Interviewer: The target is a flavodoxin protein from Herbaspirillum: MHNCLVVCYSRSGHTARIGKEFADLCGADLEFIDDVSSRSGPLGYLRSVYESLFHKEPRINTSGKDPGDYAVVVLGTPVWAGNMAAPMRSYLARHRMRFHRIALFCTMGGRGGDRTLEEMADLCGKAPMARIAITDAEIRRGSYRSKLQSLQSRALELEMS

The starting design is a 63-residue minibinder: MSDEDEERAIQREVLAEEAARMIARKEDAMANPDKYKDETVDEVIDEMAERYYREVERRRRRR

Here is the predicted structure of the unmutated complex.
Amino acid sequence: MHNCLVVCYSRSGHTARIGKEFADLCGADLEFIDDVSSRSGPLGYLRSVYESLFHKEPRINTSGKDPGDYAVVVLGTPVWAGNMAAPMRSYLARHRMRFHRIALFCTMGGRGGDRTLEEMADLCGKAPMARIAITDAEIRRGSYRSKLQSLQSRALELEMS
Amino acid sequence: MSDEDEERAIQREVLAEEAARMIARKEDAMANPDKYKDETVDEVIDEMAERYYREVERRRRRR
């Protein structure tokens, strides 16, 4: 039995940075969702917007950690066009029935975090233990630590009880 | 404003317009589901990419 798994998708690295810092903070295992197809350049941008907006589920790769082996799974996504990244949608569609408890975070340019987190919870069919949204500006300034500590406190309290 | 700043502004403007076109396309698809049923992701992306490059080039020449 493992306590916590952090699963995140990241295109620009912001979400990966937050996910890695949170996993280190909690002593959690870490899973990255990898793209099968390139998302670089203007074509990558347009594909990312389209797939996110139209709720597509592209092919993904993972290292194969089983979320069912963890008491809490923490799920992190960038916000694309007001939605979760399409690769995270693929992960949730494949694995949501194996989750015990979940907590959520997203990274965003400025808007759409609350809607994205609500949609993730709805897709998982579970009320999250905690959820936070962190802006790209907060990441650049390093002003998100209290949000990470709040997420940790809520997720770990359930594991301890 | 430098020429490099103007080029980046054009690119951002055209990408934003293509994103807005995608939103309108989603609304139209919701109202007319059969209209888009045979389109693939690759076809939509190729069409949008062609429009992006053509419009960036057109605006670059006007400036």
């Amino acid at each position: 039995m493992h306590n916590c798994l952090v699963v995140c998708y990241s295109r620009s690295g912001h979400t990966a940075r937050i996910g890695k810092e949170f996993a280190d903070l909690c002593g959690a295992d870490l899973e990255f969702i990898d793209d099968v197809s390139s998302r670089s350049g203007p074509l990558g941008y347009l594909r990312s917007v389209y797939e996110s907006l139209f709720h597509k589920e592209p092919r993904i790769n993972t290292s194969g950690k089983d979320p069912g082996d963890y008491a809490v799974v923490v799920l992190g996504t960038p916000v694309w066009a007001g939605n979760m990244a399409a690769p995270m949608r693929s992960y949730l569609a494949r694995h949501r029935m194996r989750f015990h408890r979940i907590a959520l975070f997203c990274t965003m340019g400025g808007r759409g975090g609350d809607r994205t987190l609500e949609e993730m919870a709805d897709l998982c069919g579970k009320a999250p233990m905690a959820r936070i949204a962190i802006t790209d500006a907060e990441i650049r300034r390093g002003s998100y630590r209290s949000k990470l500590q709040s997420l940790q406190s809520r997720a770990l309290e359930l594991e301890m009880s | 404003m430098s020429d490099e700043d103007e080029e980046r502004a054009i690119q951002r403007e055209v990408l934003a317009e293509e994103a807005a076109r995608m939103i309108a396309r989603k609304e139209d698809a919701m109202a007319n589901p059969d209209k888009y049923k045979d389109e693939t992701v690759d076809e939509v992306i190729d069409e949008m990419a062609e429009r992006y490059y053509r419009e960036v080039e057109r605006r670059r020449r006007r400036r």

How does it sit?

Designer: Every structure and outcome here is a computational prediction, with no assay behind it. Two binder helices lie against a largely hydrophobic helical stretch of the target, from P42 to F54. The first runs from L15, on target Y45 and L46, to K26, on target L53 and F54. The second gathers V41, V44, I45 and M48 around target Y50, while binder D42 forms a salt bridge with target R47. This design is our initial baseline.

Interviewer: If we introduce K26G, should we expect the binder to improve?

Designer: No, expect a steep decline. The lysine lies against target L53 and F54 and hydrogen-bonds to the L53 backbone. Glycine offers no side chain for either job and may loosen the helix. The mutant has no reliably placed complex.

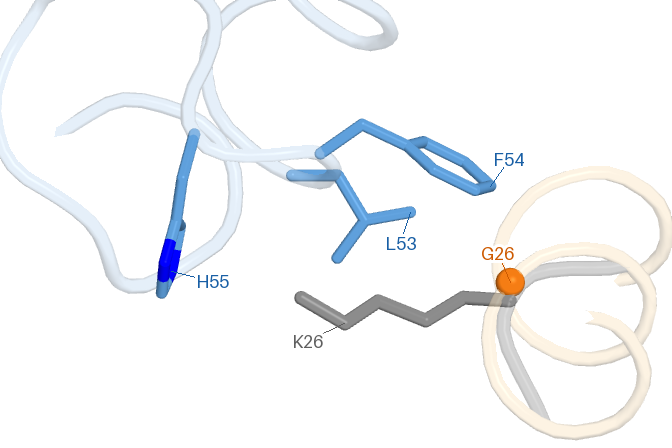
K26G overlaid on the baseline pose near target L53, F54 and H55, with the old side chain gray, the new residue orange and the target blue. Here and below, any dashes link polar atoms that lie close in one sampled model; the text follows the consensus of the predictions, so the two can differ.

Interviewer: What is the net effect of V41A?

Designer: No net effect is predicted. Alanine still reaches target Y50, as valine does. Elsewhere, binder M48 picks up target L46 and binder D42 loses its salt bridge. We keep valine.

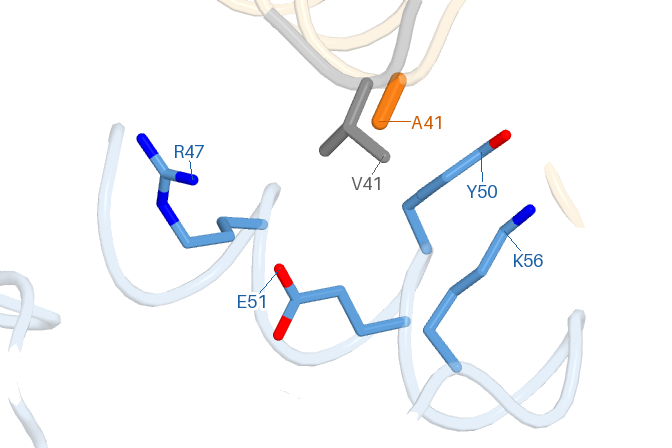
V41A beside target R47, Y50, E51 and K56.

Interviewer: Rank R25F against the baseline. Which binds more strongly?

Designer: The baseline, in the prediction. The arginine rests on target F54. Another aromatic ring might seem a natural partner, but the mutant's placement becomes uncertain. Arginine may fit because it offers a flexible stem for packing and a tip comfortable in water.

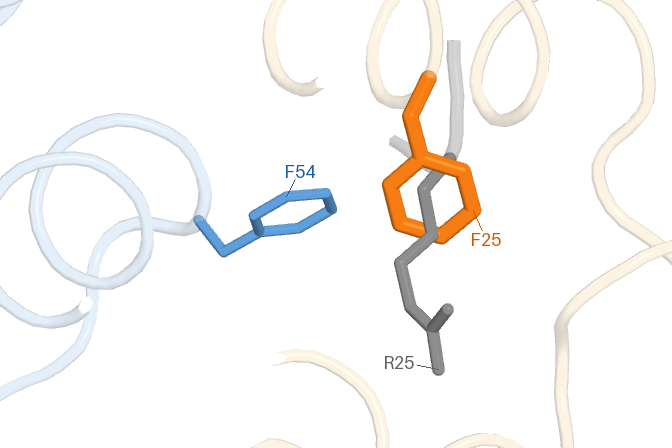
R25F beside target F54.

Interviewer: Does D42G weaken the interaction?

Designer: No, predicted binding is essentially unaffected. The salt bridge to target R47 goes, and glycine makes no lasting contact. Binder Y53 gains target L43, while binder I23 loses target L53. The bridge seems dispensable here, though with no gain, aspartate stays.

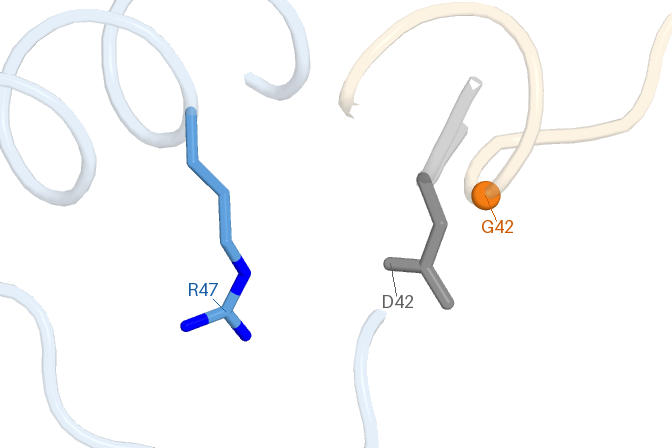
D42G beside target R47.

Interviewer: Any binding benefit from V44T?

Designer: None; it's a predicted liability. Valine sits against target Y50. Threonine has nearly the same shape but swaps a methyl for a hydroxyl, and the complex is no longer modelled with confidence. Burying a polar group against the ring is probably the cost.

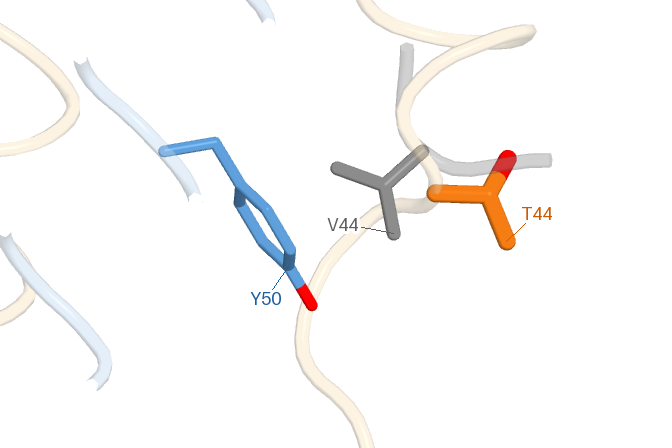
V44T beside target Y50.

Interviewer: Classify the effect of K26M: increased, decreased or unchanged binding?

Designer: Sharply decreased, by prediction, with no dependable pose. Methionine could mimic lysine's carbon chain along target L53 and F54, but cannot donate the hydrogen bond to the L53 backbone. Taken with glycine, this suggests the charged tip matters.

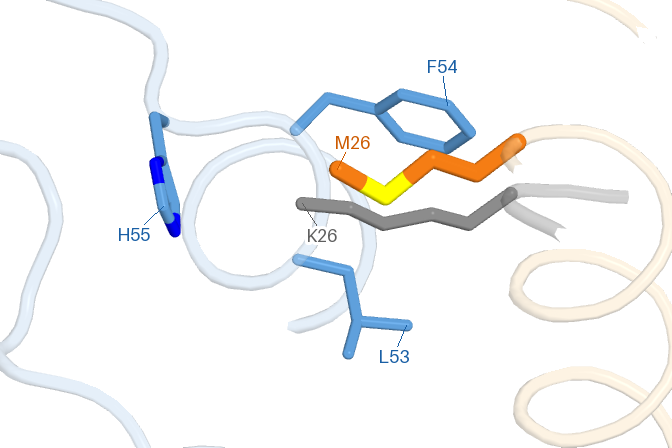
K26M beside target L53, F54 and H55.

Interviewer: Should we expect I23L to help?

Designer: No, expect no meaningful difference. Both isomers lean on target L53, and binder Y53 adds a contact with target L43. Either branching pattern seems acceptable, and the baseline keeps isoleucine.

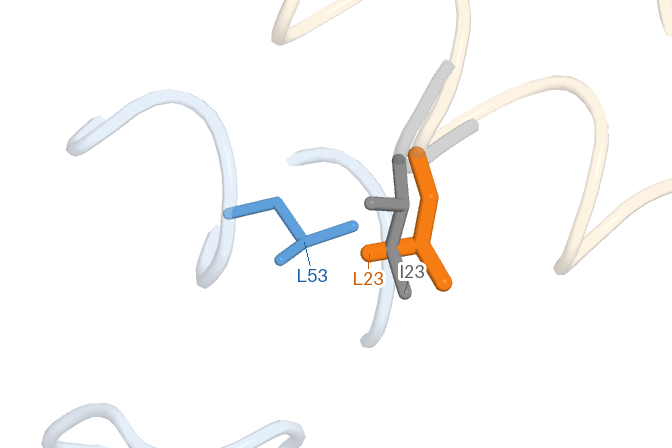
I23L beside target L53.

Interviewer: What is the net effect when the baseline takes M48F?

Designer: A large predicted gain. Methionine lies against target Y50, yet phenylalanine only grazes target L46, so its own contacts don't explain the result. The stiffer ring might brace the binder's helices or reposition its neighbours, but that is conjecture. This mutant becomes the baseline.

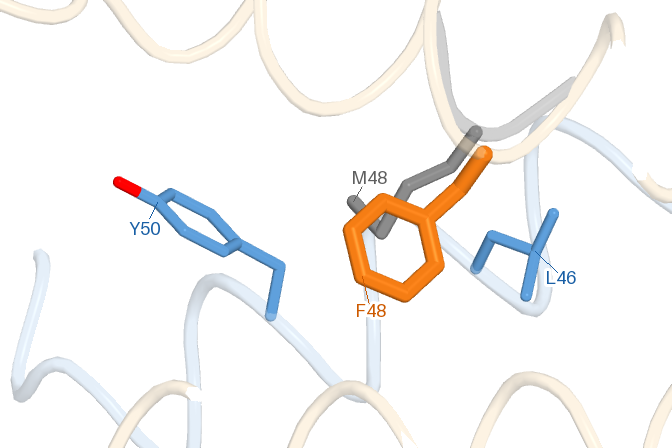
M48F beside target L46 and Y50.

Interviewer: Which ranks higher, L15P or that new baseline?

Designer: The baseline is predicted to bind far more strongly. Its leucine now nestles among target P42, Y45 and L46, whereas the mutant finds no convincing pose. Proline shortens the side chain and removes a backbone hydrogen-bond donor, probably distorting the first helix.

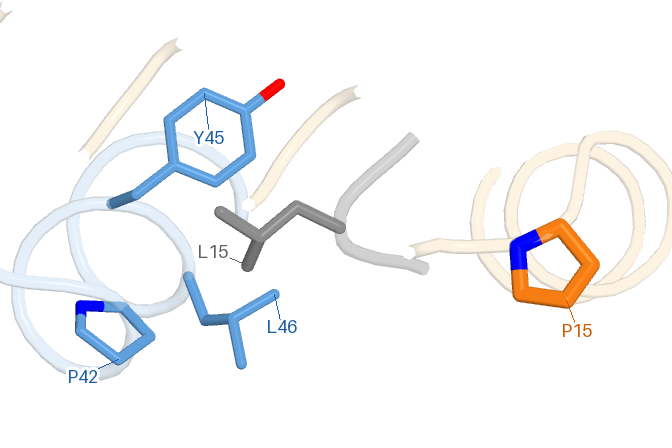
L15P overlaid on the baseline pose near target P42, Y45 and L46.

Interviewer: Does L15F weaken the interaction?

Designer: Yes, severely in the prediction. Phenylalanine is hydrophobic and compatible with a helix, yet leucine's fit against target P42, Y45 and L46 gives way to an uncertain placement. The broad, flat ring may not fit there.

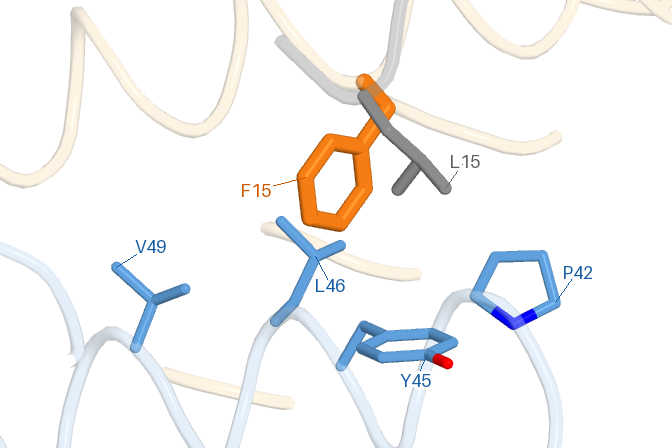
L15F beside target P42, Y45, L46 and V49.

Interviewer: Any benefit from L15I?

Designer: Neither benefit nor harm is predicted. Isoleucine preserves leucine's contacts with target P42, Y45 and L46, and binder A29 gains target F54. An aliphatic side chain of this size appears to suit the spot. Leucine stays.

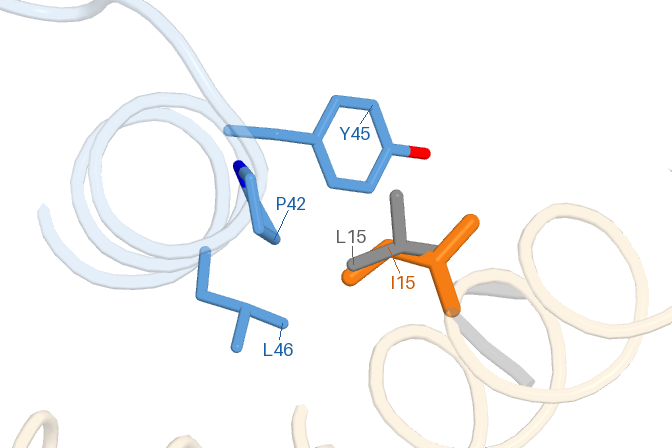
L15I beside target P42, Y45 and L46.

Interviewer: How would you classify K26F?

Designer: Predicted binding is greatly decreased, and the pose is unreliable. A ring could in principle cover target L53 and F54, but like glycine and methionine, it lacks lysine's side-chain donor for the L53 backbone.

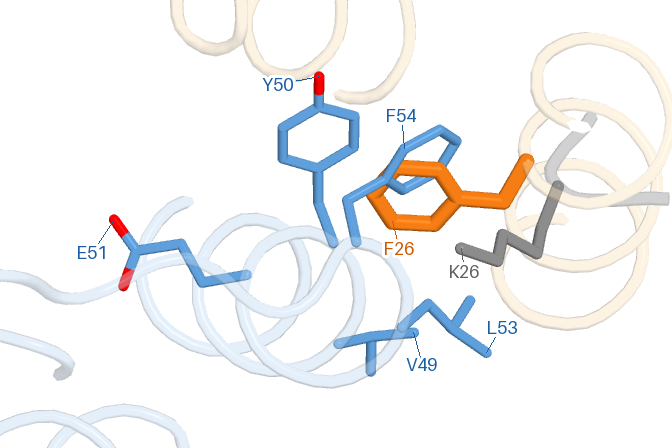
K26F overlaid on the baseline pose near target V49, Y50, E51, L53 and F54.

Interviewer: If we introduce L15Y, should the binder improve?

Designer: No, expect a large decline. Tyrosine keeps leucine's contacts with target P42 and Y45 but loses L46. Since phenylalanine also fares badly and isoleucine is tolerated, the ring is a likelier problem than the hydroxyl.

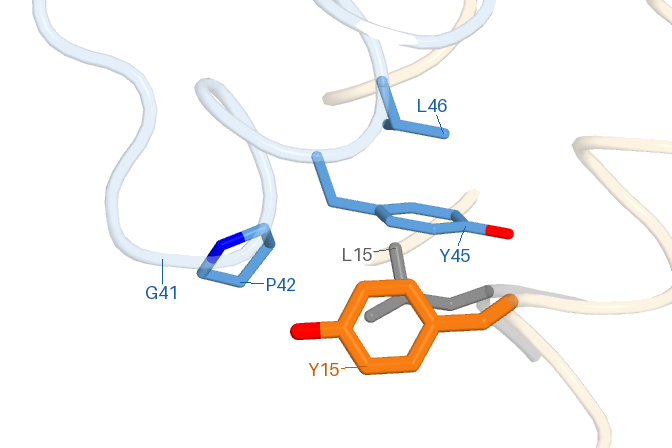
L15Y beside target G41, P42, Y45 and L46.

Interviewer: What is the net effect of M22L?

Designer: A net gain in predicted binding. Leucine touches the same target residues as methionine, L46, V49 and Y50, while binder E18 gains target L46 and binder A29 gains target F54. Being less flexible, leucine may settle into this hydrophobic patch at a smaller cost. It joins F48 in the baseline.

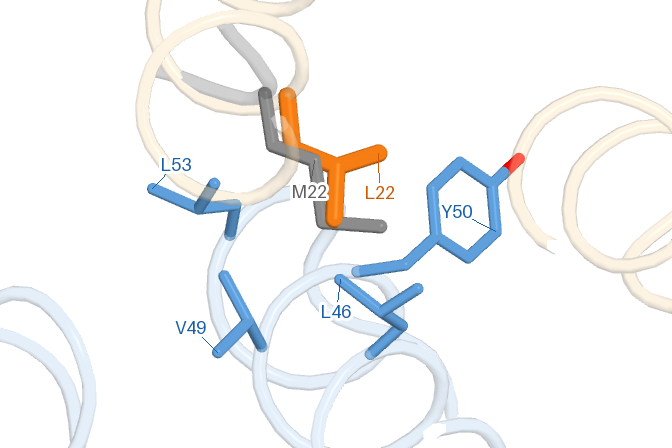
M22L beside target L46, V49, Y50 and L53.

Interviewer: Rank V41L against this baseline.

Designer: The baseline is predicted to bind more strongly. Its valine touches target R47, Y50 and K56, while leucine retains only Y50. Binder R25 also leaves target F54, the hydrogen bond from binder E39 to target Y50 disappears, and binder D42 loses its salt bridge. Alanine is tolerated in the starting design, so the trouble may be leucine's extra length pushing the surfaces apart.

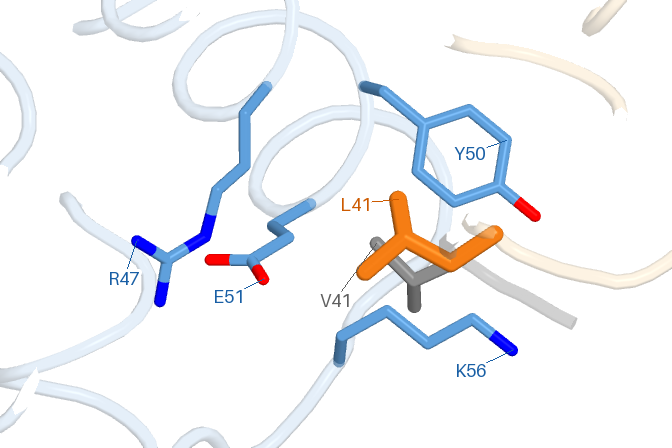
V41L beside target R47, Y50, E51 and K56.

Interviewer: Does I45F weaken the interaction?

Designer: Yes, a large weakening is predicted. Isoleucine sits against target L46 and R47. Phenylalanine keeps R47 but trades L46 for L43, and binder E39 loses its hydrogen bond to target Y50. The ring's bulk probably disturbs the fit, so isoleucine stays.

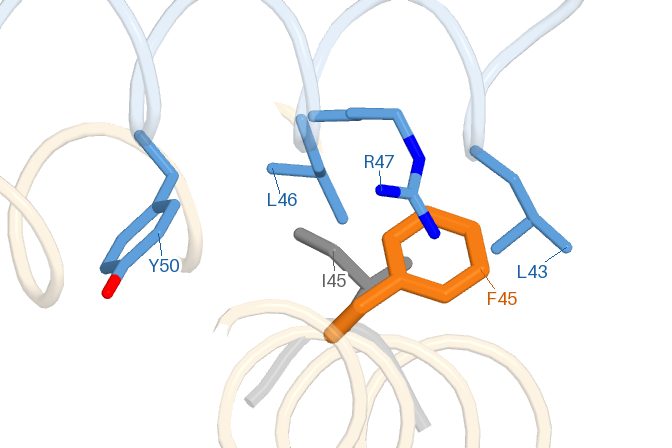
I45F beside target L43, L46, R47 and Y50.

Interviewer: Which design comes out best overall?

Designer: The one carrying M48F and M22L, with a confidently modelled interface and much better predicted binding than the start: MSDEDEERAIQREVLAEEAARLIARKEDAMANPDKYKDETVDEVIDEFAERYYREVERRRRRR

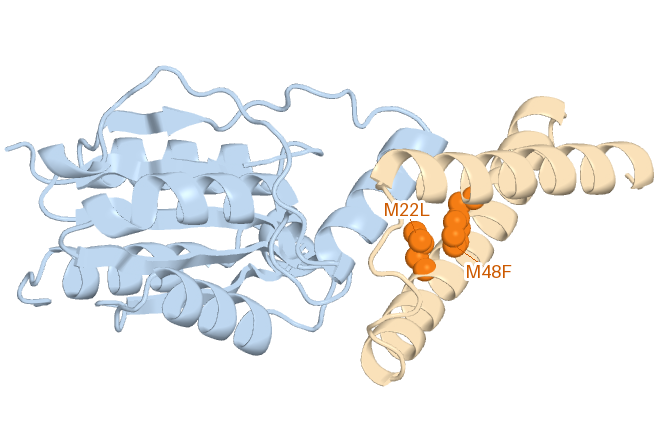
The final complex, with the target pale blue, the binder pale orange and the side chains changed by M22L and M48F as orange spheres.

Interviewer: So what does this target want from a binder?

Designer: The predictions favor closely fitted aliphatic side chains along its hydrophobic helix. That means leucine or isoleucine at binder 15 for target P42, Y45 and L46, and leucine at 22 for target L46, V49 and Y50. Either isomer serves at 23 against target L53. On the second helix, they favor a small residue at 41 and a nonpolar valine at 44, both against target Y50, with isoleucine at 45 against target L46 and R47. Phenylalanine is favored at 48, although it makes little direct contact.

Around target L53 and F54, they favor long, charged side chains: binder R25, and especially K26 with its hydrogen bond to the target backbone. The salt bridge from binder D42 appears optional. They argue against replacing K26 with glycine or a hydrophobic residue, and against aromatic rings at 15, 25 or 45, proline at 15, leucine at 41 and threonine at 44.